The surface covered by this nanobody belongs to a homolog of the protein translation factor SUI1. It takes in the target's N-terminal stretch, the faces of neighbouring helices and a loop rich in acidic residues, so exposed hydrocarbon lies close to charged side chains.

The target sequence: MPRIVNPLDEMLFKEVLKEQQRIRVYTERARYGKIKTIIEGIDEKEFDLEEIAKKLKAKLACGGTAKNGRIELQGDHRDRIKKLLAELGFSEDLIEVE

The starting nanobody: QVQLVESGGRLVQTGGSLRLSCAASGDLFNVILRGWFRQAPGKEREFVAAIHVIKPRTYYADSVAGRFTISRDNAKNTVALQMNSLKPEDTAIYYCAARNVDSEGNYWDYWGQGTQVTVSS

Folding the sequences together gives this model.
Amino acid sequence: MPRIVNPLDEMLFKEVLKEQQRIRVYTERARYGKIKTIIEGIDEKEFDLEEIAKKLKAKLACGGTAKNGRIELQGDHRDRIKKLLAELGFSEDLIEVE
Amino acid sequence: QVQLVESGGRLVQTGGSLRLSCAASGDLFNVILRGWFRQAPGKEREFVAAIHVIKPRTYYADSVAGRFTISRDNAKNTVALQMNSLKPEDTAIYYCAARNVDSEGNYWDYWGQGTQVTVSS
């Protein structure tokens, strides 16, 4: 398909697609000695946390949920989570993996 | 590897309403904007509306603002365009499109085949 010039300029689209949420990623103990990964700091009034969780669960092939302003993922995903959040438009500089 | 399929285009009278739908399939992880463009005979393809996939943010061309509403159903991976108060100048082929986060410039990565909307007087 030929490239289409959008009347909105390139700067506006980059600004719209770059997200400045300060995000913390850490683990918690779950039942039966299992580990879950917690993602905090994404404002649920600004973002559809259920959709973000759905994308992450599919990519990581894990269970999880979004509730109470947090995303919870089964397992320890600290090695991949920063890159995946960056691929959704979140700024890596603002993501702290503990 | 993303496929988009539009539906709903038809002939309507001036002042009427019409709802277009766009189903998406394939690997949608990096898709962050979904939208609609249109092309009238003899004119360049133009932006109509867009919606952010992970936040409630919408964008409209001035020519359709207040008359058209874009929405998404993430469970069904569909995006819809509700078109009200239709005018003859809205006559065009309507294309749905999707954009990855990392695309350069105003590039949209995926396009549907188009659906014809004709508004008669």

Residues are numbered sequentially along each chain, without an antibody numbering scheme. All structures and binding effects here came from computation, and none was measured. Each variant was built on the best design up to that point, called the reference, and compared with it.

## Variant 1: F29H

We begin in the binder's CDR1, with F29H. The phenylalanine lay against target K55, K59, L84, E87 and L88, and its backbone hydrogen-bonded to that K55. The modelled interface deteriorated sharply, and the variant could not be placed reliably. Histidine is smaller and more polar, probably a poor match for a patch of leucines and lysine stems.

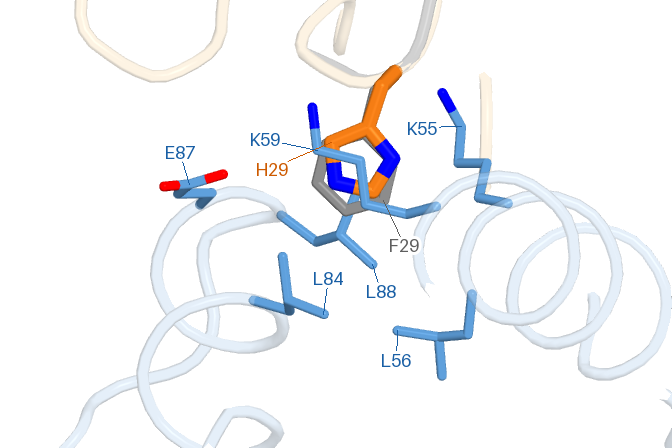
F29H, overlaid on the reference pose near target K55, L84 and L88, with the old side chain gray, the new one orange and target residues blue, as in all close-ups. Here and below, any dashes link polar atoms that lie close in one sampled model; the text follows the consensus of the predictions, so the two can differ.

## Variant 2: F29L

F29L put an aliphatic side chain in place of the same ring, between the target's lysines and leucines. This was predicted to destabilize the complex. With no trustworthy pose there were no new contacts to read, but hydrophobicity alone seemed insufficient here.

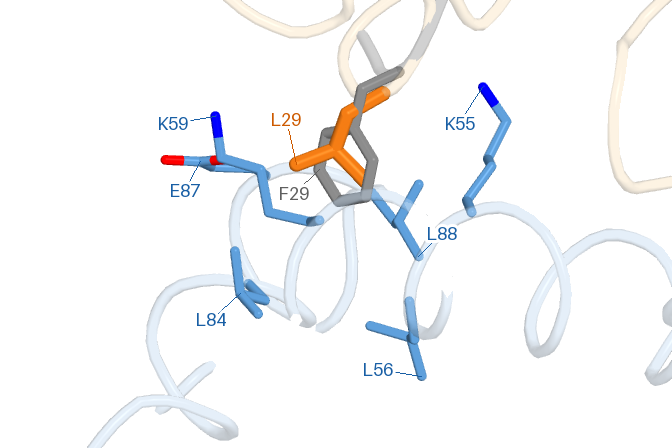
F29L beside target K55, K59, L84 and L88.

## Variant 3: I32V and G105Y

Next came I32V in CDR1 and G105Y in CDR3. The isoleucine had only grazed target L17 and L88, and the glycine target R3. The modelled interface held about level. V32 still brushed L88, Y105 settled against target F13, and binder K55 gained a salt bridge to target E46. These added contacts brought no net benefit, and neither substitution was kept.

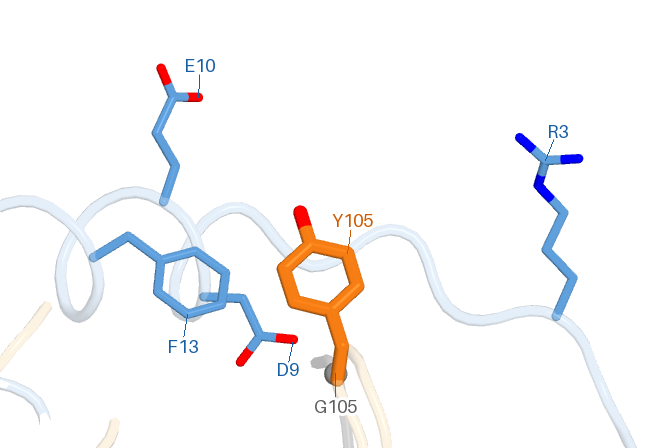
G105Y with target R3, D9, E10 and F13.

## Variant 4: L33Y

L33Y replaced a CDR1 leucine that rested on F13, in a target helix. The prediction was a strongly destabilized complex, with no dependable binding geometry. Tyrosine's larger ring and polar hydroxyl may have been hard to accommodate where leucine fitted.

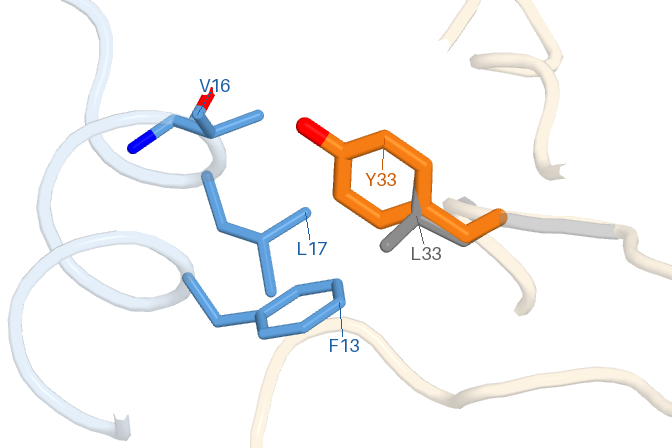
L33Y laid onto the reference pose, near target F13, V16 and L17.

## Variant 5: P56D and G105F

This variant combined P56D in CDR2 with G105F in CDR3, where the old residues made only glancing contact with target E46 and R3, respectively. The modelled interface deteriorated severely, and the pose became uncertain. An aspartate could have been repelled by the target's acidic loop, though the phenylalanine may equally have been responsible.

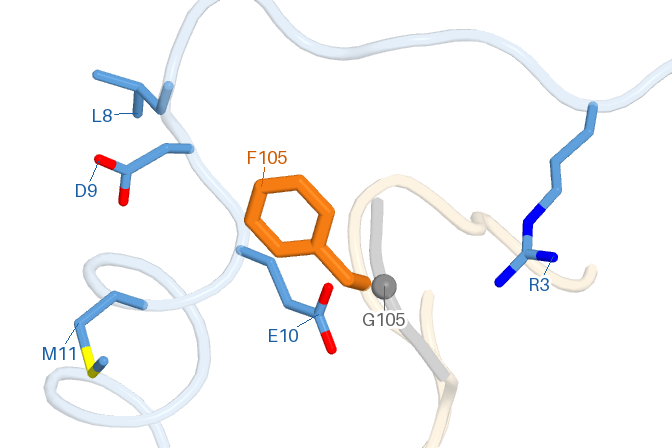
G105F laid onto the reference pose, near target R3, L8, D9 and E10.

## Variant 6: P56L

P56L changed only that proline, at the edge of target E46. The modelled interface improved, and this variant became the reference. L56 lay along target E46, F47 and D48 and made a backbone-to-backbone hydrogen bond with E46, although binder V31 lost its backbone bond to target K55. Proline has no amide hydrogen to donate, so replacing it plausibly let the two backbones pair, while leucine supplied packing without adding charge.

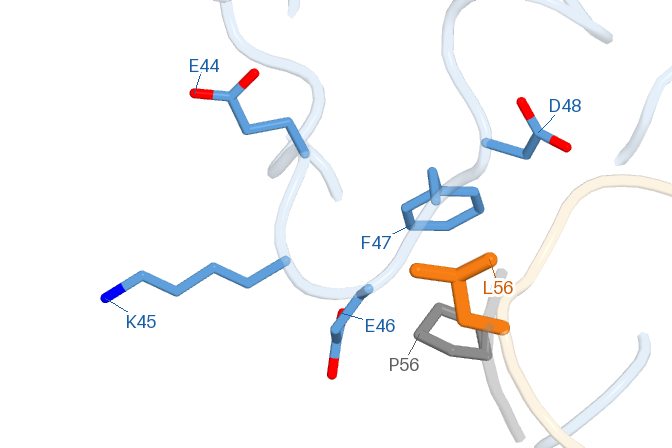
P56L along the target loop from E44 to D48.

## Variant 7: N106D

In CDR3, N106D put a negative charge on an asparagine that touched target D9 in the reference. The substitution was predicted to stabilize the complex and was carried forward. Yet D106 had no persistent partner on the target in this model, so the contacts did not explain the gain.

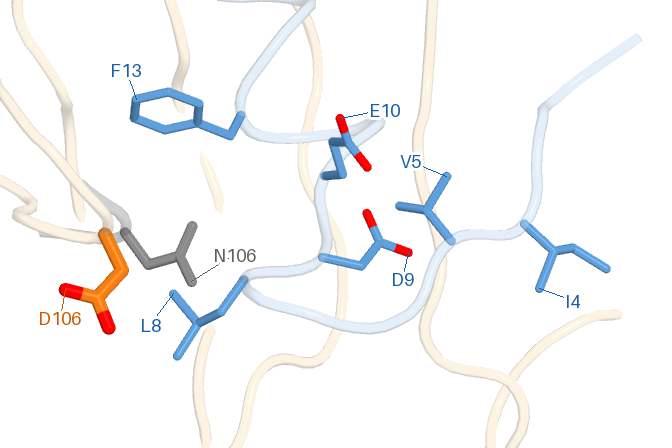
N106D near target I4, V5, D9 and E10.

## Variant 8: F29L

F29L was tried again, now with L56 and D106 present. The phenylalanine still spanned target K55, K59, L84, E87 and L88. This time the modelled interface deteriorated steeply. The pose shifted: L29 kept the backbone bond to target K55 and touched K55, A58 and K59, but lost L84, E87 and L88. The broad, nonpolar ring was probably needed to reach both sides of the patch at once.

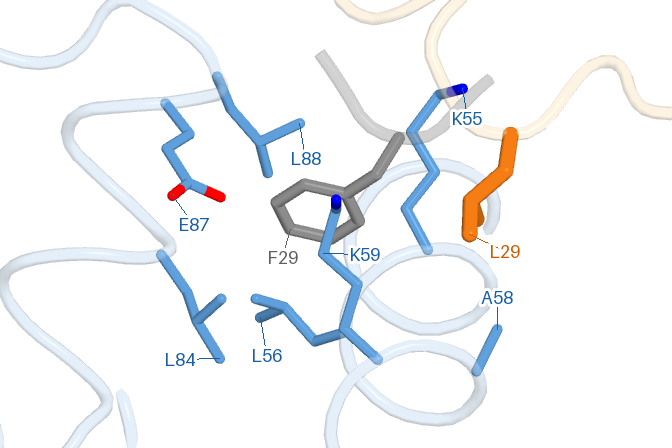
F29L among target K55, A58, K59, L84 and L88.

## Variant 9: N30L and V53L

Two leucines entered together, N30L in CDR1 and V53L in CDR2. The asparagine had skimmed target E87, and the valine target E51 and K55. Together they were predicted to stabilize the complex, and both joined the reference.

The leucines themselves stayed peripheral, L30 near target E87 and L53 near target D48 and E51, but the pose moved. Binder V31 regained its backbone bond to target K55, framework N77 hydrogen-bonded to target K54, and binder I54 exchanged contact with target F47 for E51. The benefit may have come from this reseating, and cannot be assigned to either substitution alone.

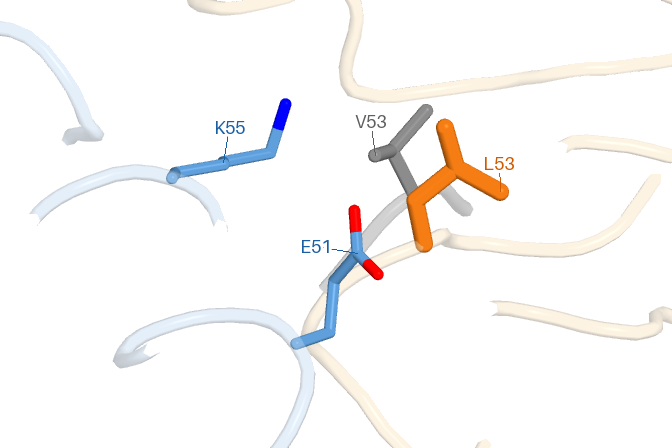
V53L beside target E51 and K55.

## Variant 10: K55L

Now consider the binder's own K55, in CDR2. K55L removed a lysine that formed salt bridges with target E15 and E19 and leaned on target F47. Predicted stability was essentially unchanged, so the reference stood. L55 contacted target V16 and F47. Elsewhere, binder F29 and L53 gained contact with target E87 and E51, while binder F47 and I54 lost target L8 and F90. Nonpolar packing may have made up for salt bridges, which are often worth little when exposed to water.

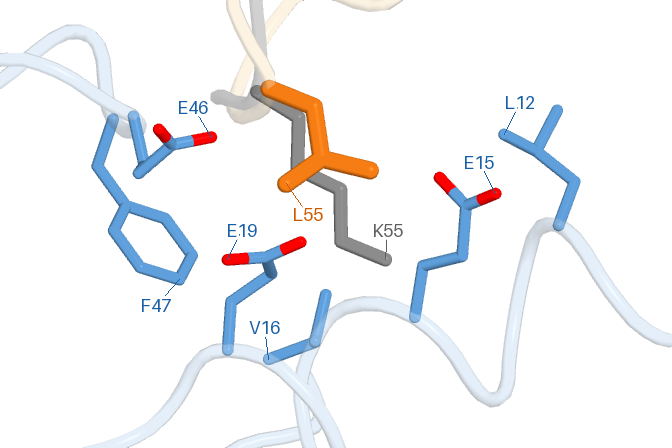
Binder K55L with target E15, V16, E19 and F47.

## Variant 11: L33K and E104P

L33K was paired with E104P in CDR3. The leucine now sat against target L12, while the glutamate had no lasting target contact. A large deterioration of the modelled interface followed, leaving no credible pose. A charge at a hydrophobic contact and a stiffened loop were both possible causes, and this variant could not separate them.

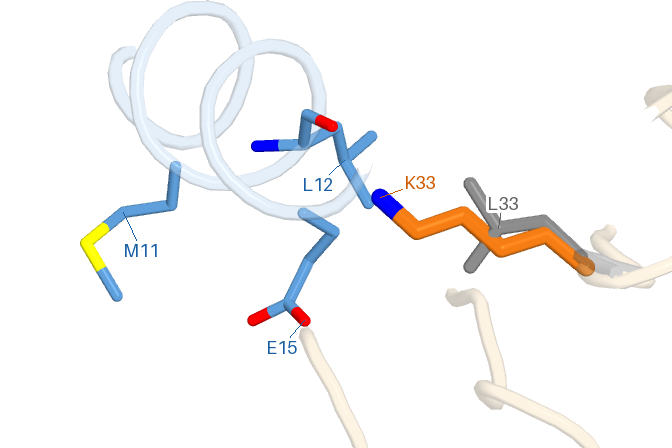
L33K laid onto the reference pose, near target M11, L12 and E15.

## Variant 12: L33K and R99K

Here L33K, at the contact with target L12, came with R99K, at a CDR3 arginine that just reached target F13. The pair was predicted to destabilize the complex greatly, and the binder's placement was again unresolved. Suspicion fell on the shared lysine at position 33, although R99K was not cleared.

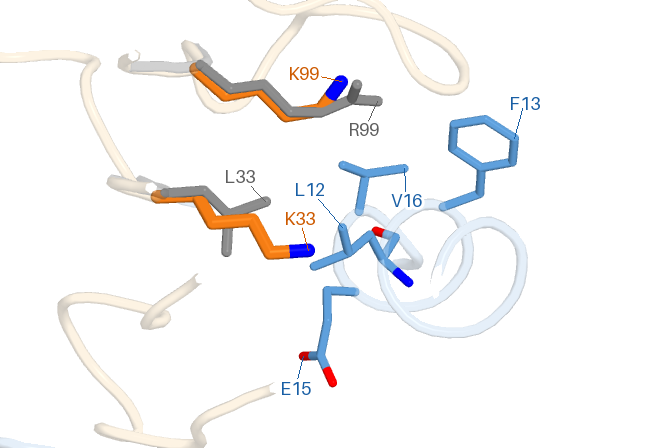
L33K and R99K laid onto the reference pose, near target L12, F13, E15 and V16.

## Variant 13: K55L and E104P

This variant combined K55L, at the lysine bridging target E15 and E19, with E104P, at the glutamate lacking a regular partner. The modelled interface neither improved nor deteriorated appreciably, and the pair was set aside. L55 lay against target E15, V16, E19 and F47, while P104 made no stable contact. Once more, packing seemed able to stand in for charge pairing.

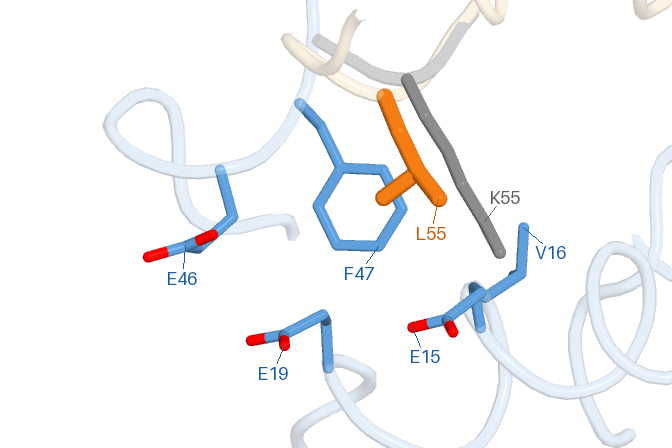
Binder K55L among target E15, V16, E19, E46 and F47.

## Variant 14: E104P

E104P was then made alone, at the same unengaged CDR3 glutamate. It left the predicted stability about where it was and was not adopted. The proline also stayed clear of the target, though framework F47 picked up target M11. Position 104 apparently contributed little in this pose.

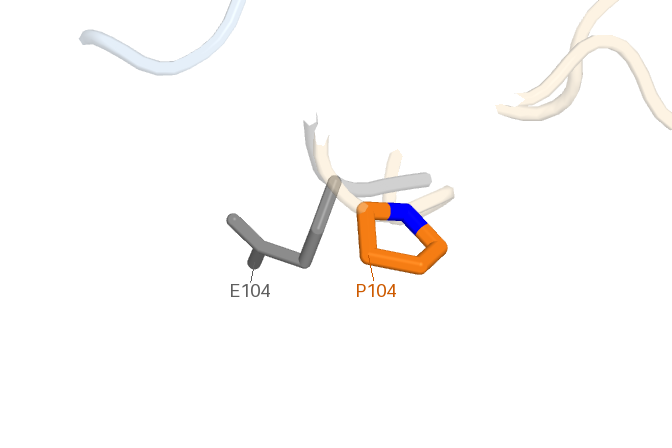
E104P, with no target residue near enough to be drawn.

## Variant 15: L33K

L33K by itself replaced the leucine lying against target L12. The modelled interface deteriorated heavily, even though K33 formed a salt bridge with target E15 and a hydrogen bond to the backbone of L12. Those bonds probably could not repay the lost hydrophobic contact and the cost of stripping water from a charge. This substitution was thus sufficient to account for the losses in variants 11 and 12.

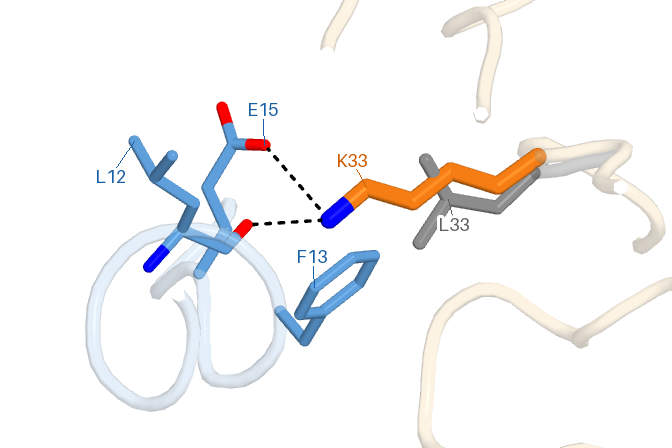
L33K beside target L12, F13 and E15.

## Variant 16: L33V and I54F

L33V shortened the leucine on target L12, and I54F enlarged a CDR2 isoleucine that touched target E51, I52, K55 and F90 and paired its backbone with D48. The combination was predicted to destabilize the complex and was dropped. F54 kept all those contacts and added target F47, whereas V33 had no consistent contact. Valine may have been too short to reach the helix, but crowding by the new ring could not be excluded.

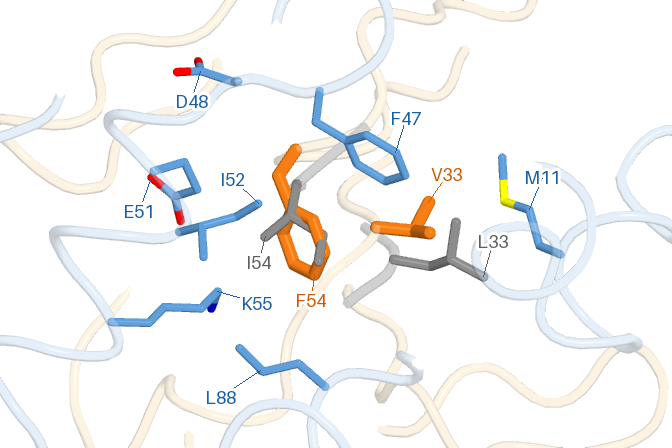
I54F and L33V, with target M11, F47, D48, I52 and K55 among the residues drawn.

## What this target wants

The best design was variant 9, carrying N30L, V53L, P56L and N106D: QVQLVESGGRLVQTGGSLRLSCAASGDLFLVILRGWFRQAPGKEREFVAAIHLIKLRTYYADSVAGRFTISRDNAKNTVALQMNSLKPEDTAIYYCAARNVDSEGDYWDYWGQGTQVTVSS

Its modelled interface was greatly improved over the start, though predicted with only moderate confidence. In this final model D106 did form a salt bridge with target R3, a possible rationale for the aspartate that was not visible when it was introduced.

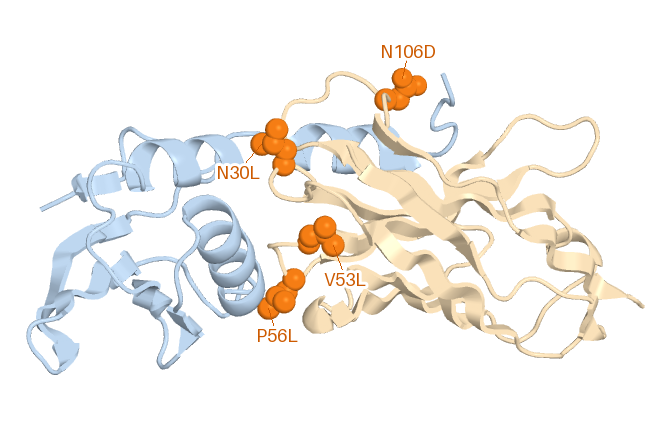
The whole final complex, with the target pale blue, the binder pale orange and the side chains that differ from the start as orange spheres.

The predictions favored two hydrophobic anchors in CDR1: phenylalanine at binder position 29, spanning target K55, K59, L84 and L88, and leucine at 33, against the helix bearing target L12 and F13. In CDR2 they favored keeping I54 against target I52 and F90, and an uncharged leucine at 56, so that both backbones could pair with the acidic loop. Aspartate was preferred at 106, as were leucines at 30 and 53 taken together. Binder position 55 accepted lysine or leucine, and 104 glutamate or proline.

The predictions argued against histidine or leucine at 29 and tyrosine or lysine at 33. Valine at 33 and aspartate at 56 were also suspect, though tested only in pairs. Above all, they favored preserving the fit of the hydrophobic anchors, even over a new salt bridge.